# Mutating an antibody Fv against a ParE-like toxin domain

The target is a bacterial ParE-like toxin domain-containing protein: MKHFTSPEFWKLYRTLPHSVKDLADKNFSLLKNNPRHPSLHMKKAGRYWSVRVGLHYRAVAVEVLSGLLWFWIGSHEDYNKLMG

The starting Fv, with its heavy chain (HC) and light chain (LC) each numbered sequentially: VH: QVQLQESGPGLVKPSETLSLTCTVSGGSIVSDLSIWGWIRQPPGKGLEWIGSILLRDNPNYNPSLKSRVTISVDTSKNQFSLKMNSMTAADTAVYYCARSEFTETRGGFEIVQFLFAYWGQGTLVTVSS VL: QSALTQPPSVSGAPGQRVAISCTGSSANVLLPNTEHWYQQLPRTAPKLLIYGDDKRPSGVPDRFSGSQSGTSASLVITGLQPEDEADYFCQSFDYRRMRAVFGTGTKVTVL

Folding the sequences together gives this model.
Amino acid sequence: MKHFTSPEFWKLYRTLPHSVKDLADKNFSLLKNNPRHPSLHMKKAGRYWSVRVGLHYRAVAVEVLSGLLWFWIGSHEDYNKLMG
Amino acid sequence: QVQLQESGPGLVKPSETLSLTCTVSGGSIVSDLSIWGWIRQPPGKGLEWIGSILLRDNPNYNPSLKSRVTISVDTSKNQFSLKMNSMTAADTAVYYCARSEFTETRGGFEIVQFLFAYWGQGTLVTVSS
Amino acid sequence: QSALTQPPSVSGAPGQRVAISCTGSSANVLLPNTEHWYQQLPRTAPKLLIYGDDKRPSGVPDRFSGSQSGTSASLVITGLQPEDEADYFCQSFDYRRMRAVFGTGTKVTVL
């Protein structure tokens, strides 16, 4: 499974606290090596996939035929607003 | 450099099907890291996205056209095609094919820019009796 | 869905500065936009002019610049030249619907 990012993902990433950036980097490394790792809490909703980034953050991708395109990262609260 | 050329009829009767082909030279159509698109422009008006294929995914279409549009790729001929059913005078436009490829990465992931870097010269399709 | 809104026309004398706005109906403050810009000279295909809000492809003069703030993007042409007379289109992408959206277009006239 391939993973891609959008420019918008990196715009949002730049606004994250340093500690959250570190967690995101760790979780994307896990995602490349072991996407079923329990700490990712990888979930599907329609054509979207999400992973946890620590307790309070999430990243979101849209499913394409060749893999996942990650286009969003933000707080869990903002995730609920985005998806609601 | 990658070059794109549209081909097909310049005149289509109302209710008939338009069939256009985009032939690619100077690069491979089979790249996994690409966007292919069809865009049209009625005379004197703006650009309208018809549909595209991102990263060899299933085609995505403009919802106002979706019911009558099919986009496909023929890798053996290095071609990207558009079929549009039930043509009307409102469909008279210049039709462009367009493409981008992605080479930029960050964090070990390709960065997908949904844009069109290469365009064909365009072909005018007139819908008239 | 809705096209991005641009002014229908702007004009300036040679050497002047003109600016073109691009405002989106897909503005969700939780999902930022990225705008690309195309120049279309008379009777030619569009050409990529600015991508990723503010990046110039090789060969595009530095008198063309782009910026993005909130739900709005801007293309600025400084040192306006006669060959800049063209139509200009912004374009964005909606990842939830997997759709490209073009702006309504702006005709730049050089006086």

Nothing here is measured in an assay; all structures and effects on binding are a model's predictions.

Step 1. Together, HC D32E, HC L54S and LC Y95T give a large predicted loss against the starting design, the initial reference. In the reference, HC D32 forms a salt bridge with target K2, HC L54 grazes target L69, and LC Y95 lies against target S6, E8, L69 and F71, hydrogen-bonding to E8. The variant cannot be placed reliably, so its contacts are unknown. Removing the aromatic ring is a plausible cause, but no mutation is isolated.

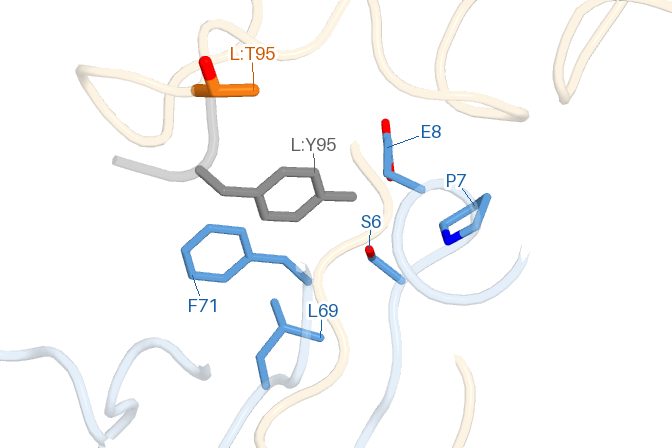
LC Y95T, overlaid on the earlier pose, with the old side chain gray, the new one orange and target S6, P7, E8, L69 and F71 blue. In every panel, a dashed line is a polar contact in that particular model; the text follows the consensus of the predictions, so the two can differ.

Step 2. With HC V112I and LC L30V, computed binding goes up, and this variant becomes the reference. HC I112 keeps the contacts with target F4 and L69 and the backbone pairing with T5. LC V30 still meets target D78, K81 and L82, with a backbone hydrogen bond to W72. Nearby, LC L31 gains contact with target W72, while LC R96 stops resting on target Y48. A subtly better hydrophobic fit may be responsible.

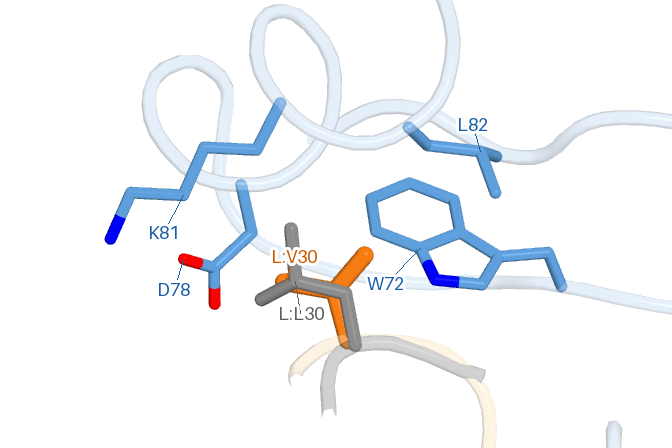
LC L30V with target W72, D78, K81 and L82.

Step 3. HC G108E leaves computed binding about the same and is not kept. The glycine's backbone hydrogen bond to target K32 gives way to a salt bridge with that lysine, apparently an even trade.

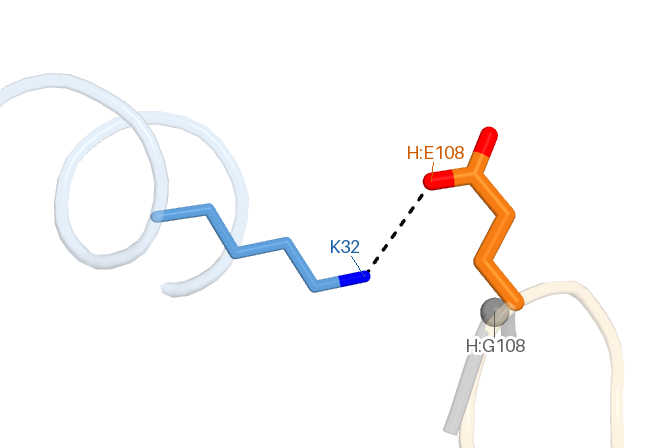
HC G108E beside target K32.

Step 4. The predicted effect of HC L33N is neutral, and the reference stands. Leucine rests against target F4, whereas the polar asparagine finds no lasting partner. This hydrophobic contact therefore seems dispensable.

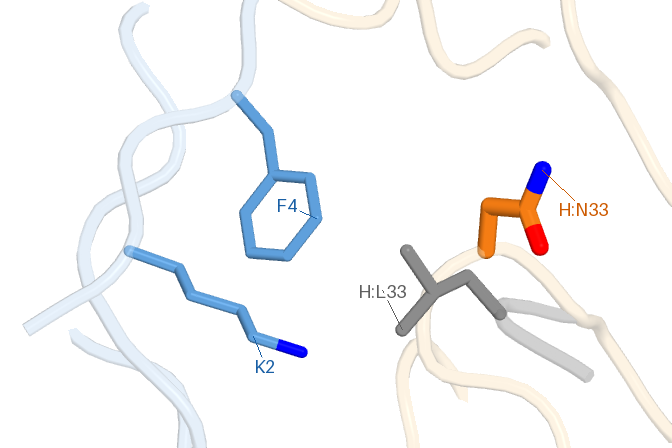
HC L33N near target K2 and F4.

Step 5. HC L55F with LC R97L brings no clear predicted change, and neither is retained. HC L55 touches target F4 and V64 and makes a backbone hydrogen bond to S66, while LC R97 only brushes target R47. Neither replacement holds a contact. New packing elsewhere, on target P7 and Y48, may compensate.

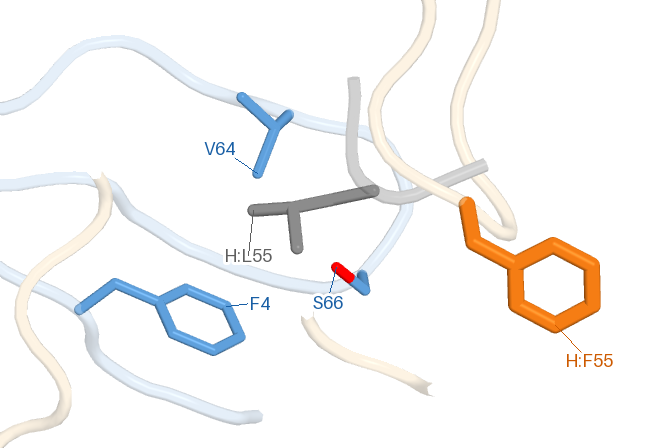
HC L55F with target F4, V64 and S66.

Step 6. Computed binding holds level with HC L33I, so leucine stays. Isoleucine preserves the contact with target F4. Since keeping that contact and losing it in step 4 give similar results, the position appears tolerant.

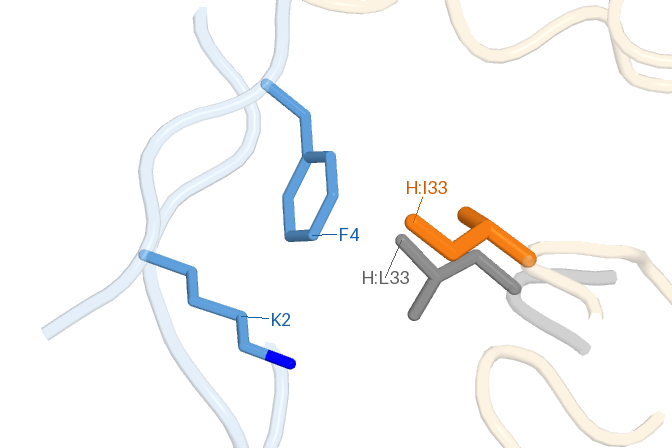
HC L33I near target K2 and F4.

Step 7. HC G107K gives a predicted gain and enters the reference. Glycine scarcely reaches target W10 and K32. Lysine lies along target W10, Y13 and D25, forms a salt bridge with D25 and makes a backbone hydrogen bond to K32. The likely benefit is twofold: its methylene groups cover aromatic surface, and its charged tip meets a carboxylate.

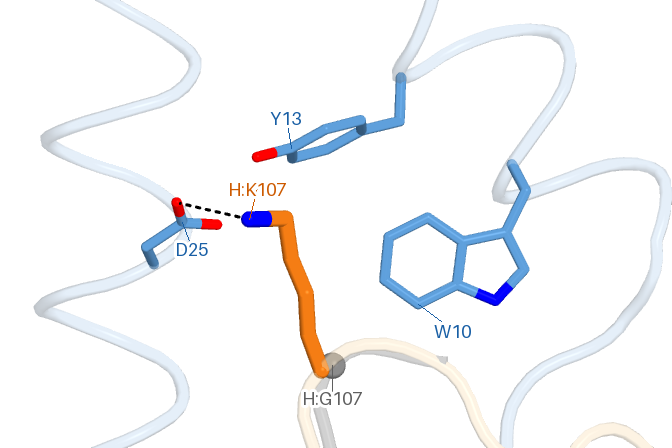
HC G107K with target W10, Y13 and D25.

Step 8. For HC F109Y, HC E110H and LC Y95W, the predicted effect is positive, and all three are carried forward. HC Y109 keeps the contacts with target H3, T5, F28 and K32, and HC H110 keeps the backbone bonds to target T5. The larger ring of LC W95 reaches target L69, a contact the tyrosine loses in step 7. It still touches target S6 and F71 and hydrogen-bonds to E8, though it no longer packs there. HC N60 also gains a hydrogen bond to target R47, and LC R96 one to the backbone of target M83. No single mutation can take the credit.

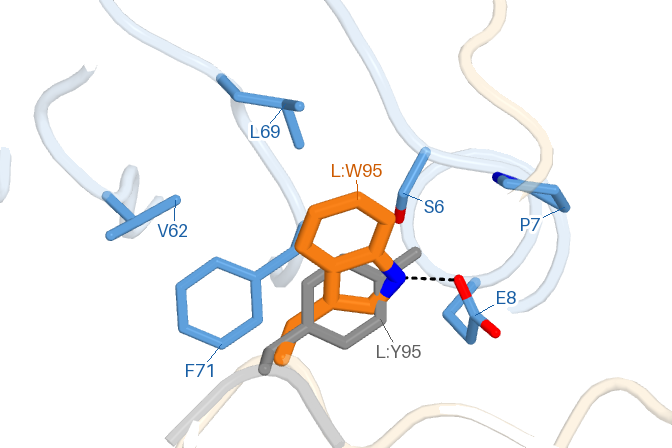
LC Y95W among target S6, P7, E8, V62, L69 and F71.

Step 9. Computed binding goes down with HC P59T, HC H110V and LC W95Y, which are discarded. Neither residue at HC 59 engages the target, and HC V110 preserves the backbone bonds to target T5. LC Y95 gives up target L69 but adds a hydrogen bond to S6. HC D57 and HC N60 lose hydrogen bonds to target L65 and R47, respectively, so replacing the proline may unsettle their loop, although the other mutations could contribute.

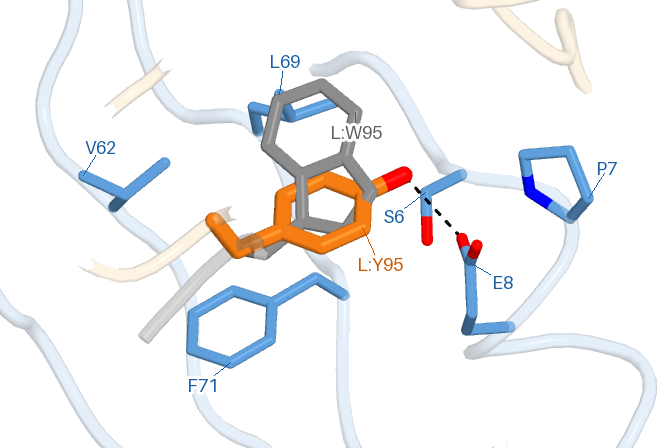
LC W95Y among target S6, P7, E8, V62, L69 and F71.

Step 10. LC F93L alone causes a large predicted loss, so phenylalanine remains. Both side chains only skim target E8, so direct contacts do not explain the result. Contacts shift in both chains, with HC Q113 leaving target P7 and LC V30 leaving target K81. The ring may support the shape of the binding loops.

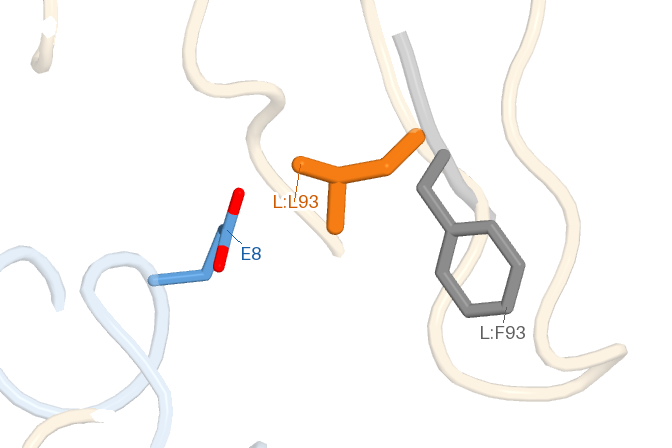
LC F93L beside target E8.

Step 11. HC L54H with LC R96L has a negative predicted effect and is dropped. LC R96 lies against target Y48, L82 and M83 and hydrogen-bonds to the backbones of the last two. Leucine keeps target Y48 and reaches F71, but its side chain cannot donate those bonds. HC H54 exchanges a glancing contact with target L69 for packing on L65, while HC D57 loses its salt bridge to target R47. Either set of lost polar interactions could matter.

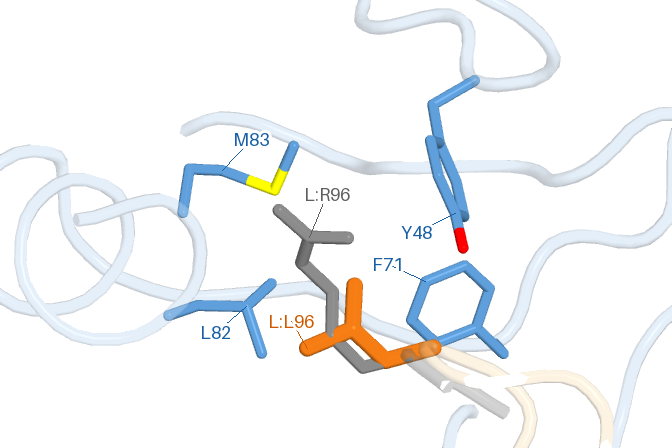
LC R96L with target Y48, F71, L82 and M83.

Step 12. HC Y109F and LC M98L leave computed binding essentially unchanged, and the reference stands. HC F109 meets the same target residues as the tyrosine, and LC L98, like methionine, touches target R47 and V62. Both conservative replacements seem to fit.

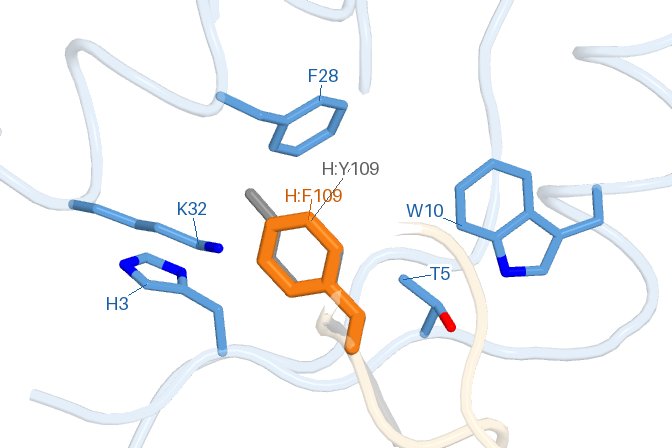
HC Y109F with target H3, T5, W10, F28 and K32.

Step 13. On its own, HC Y109F again has a neutral predicted effect and is not adopted. Contacts with target H3, T5, F28 and K32 persist without the hydroxyl. This suggests that the gain in step 8 owes more to the other mutations.

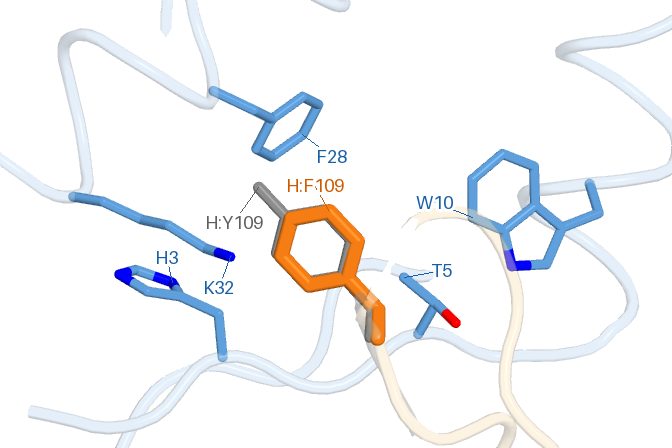
The single mutation HC Y109F with target H3, T5, W10, F28 and K32.

Step 14. HC R106Y yields neither a predicted gain nor a loss, so arginine stays. Both residues lean on target W10, and tyrosine removes a positive charge close to target R14. That repulsion may be weak, or its relief may be offset by contacts lost elsewhere.

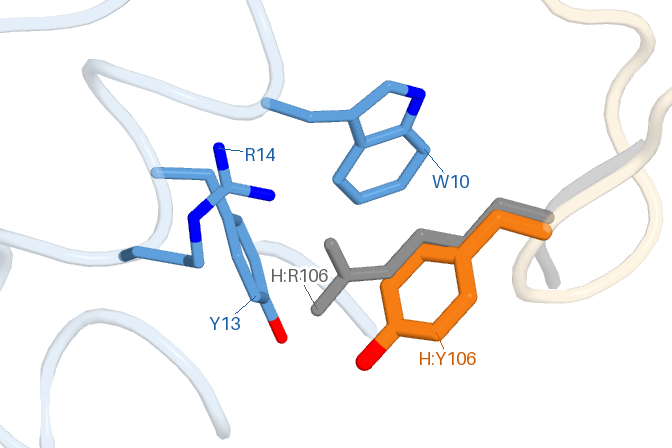
HC R106Y near target W10, Y13 and R14.

Step 15. With HC Q113W, computed binding stays about level, and the reference is unchanged. Tryptophan contacts target P7 as glutamine does, and its bulk finds no further partner. Around target W10, HC T105 and Y109 take over from HC R106 and K107, with no evident net benefit.

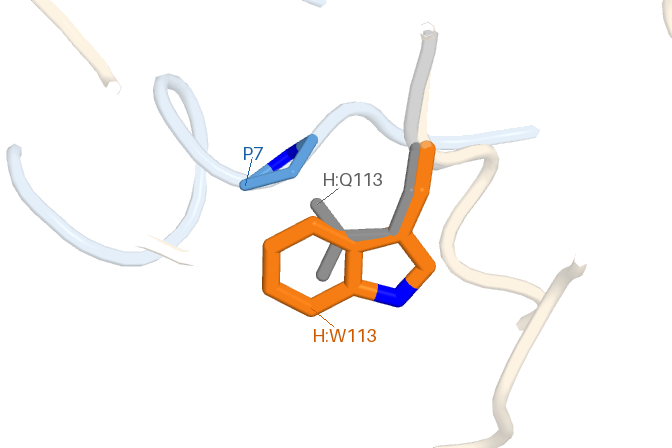
HC Q113W beside target P7.

Step 16. Combining HC L54H, HC Y109F and HC I112L sends computed binding sharply down, and the set is rejected. HC L112 keeps target L69 and the backbone pairing with T5, but both it and HC L55 lose target F4. HC H54 now presses on target V64 and L65. Because HC Y109F is neutral alone, suspicion falls on the altered branching at HC 112 or on the histidine, also present in step 11.

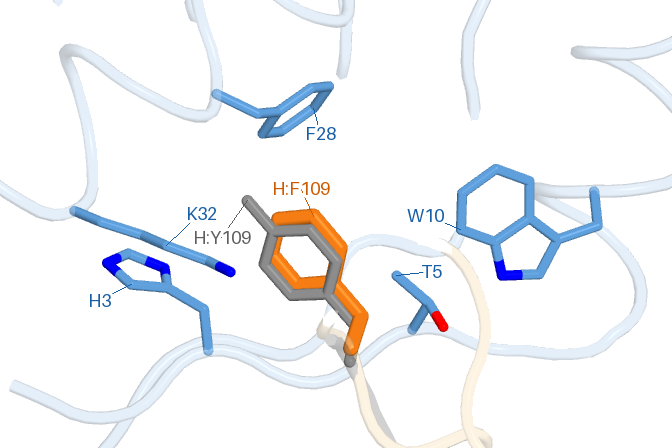
HC Y109F in this combination, with target H3, T5, W10, F28 and K32.

Step 17. The predicted effect of HC Y109F, HC Q113Y and LC W95Y is neutral, and none is kept. HC F109 retains its partners, HC Y113 still meets target P7, and LC Y95 covers target S6, E8, L69 and F71 without the hydrogen bond to E8. Tyrosine thus seems acceptable at LC 95 and is unlikely to explain step 9 by itself.

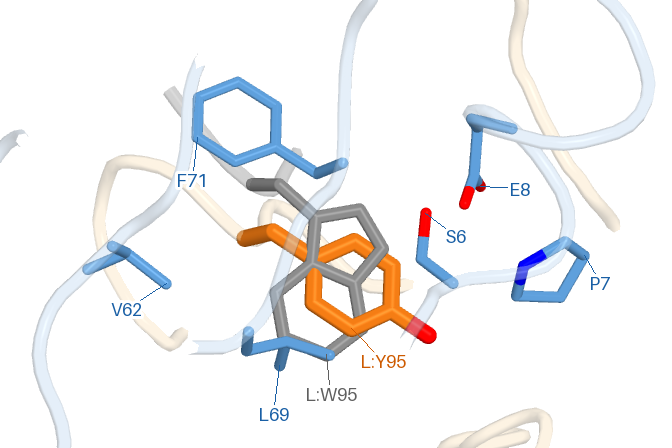
LC W95Y in this combination, with target S6, P7, E8, V62, L69 and F71.

The best design overall is the reference from step 8, a large predicted gain over the start with a confidently modelled interface. It carries HC G107K, F109Y, E110H and V112I, together with LC L30V and Y95W.

Its sequence is: VH: QVQLQESGPGLVKPSETLSLTCTVSGGSIVSDLSIWGWIRQPPGKGLEWIGSILLRDNPNYNPSLKSRVTISVDTSKNQFSLKMNSMTAADTAVYYCARSEFTETRKGYHIIQFLFAYWGQGTLVTVSS VL: QSALTQPPSVSGAPGQRVAISCTGSSANVVLPNTEHWYQQLPRTAPKLLIYGDDKRPSGVPDRFSGSQSGTSASLVITGLQPEDEADYFCQSFDWRRMRAVFGTGTKVTVL

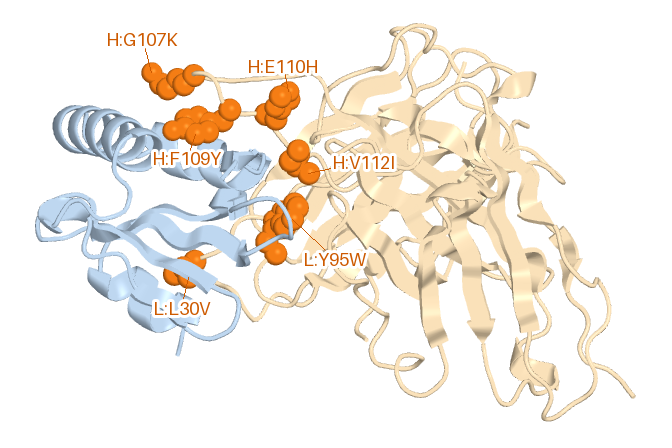
The final complex, with the target pale blue, the binder pale orange and side chains that differ from the start as orange spheres.

The predictions favor a binder whose HC 110 and 112 pair their backbones with target T5. Around this anchor, they favor lysine at HC 107 for target W10, Y13 and D25, an aromatic ring at HC 109 for target F28 and its neighbors, and a beta-branched hydrophobic residue at HC 112 for target F4 and L69. The lysine is the only gain traced to a single mutation. The favored designs also place an aromatic residue at LC 95 against target F71 and valine at LC 30 against target L82. They keep LC R96 at the backbone near the target's C terminus, and the aspartates HC D32, HC D57 and LC D53 opposite target K2, R47 and K11, respectively.

HC 33, 106, 108 and 113 tolerate the replacements tried but offer no predicted gain. The clearest change to avoid is LC F93L, despite that residue's slight contact with the target. Polar residues at HC 54, threonine at HC 59 or LC 95, valine at HC 110 and leucine at HC 112 or LC 96 also warrant caution, although their predicted losses arise only in combinations.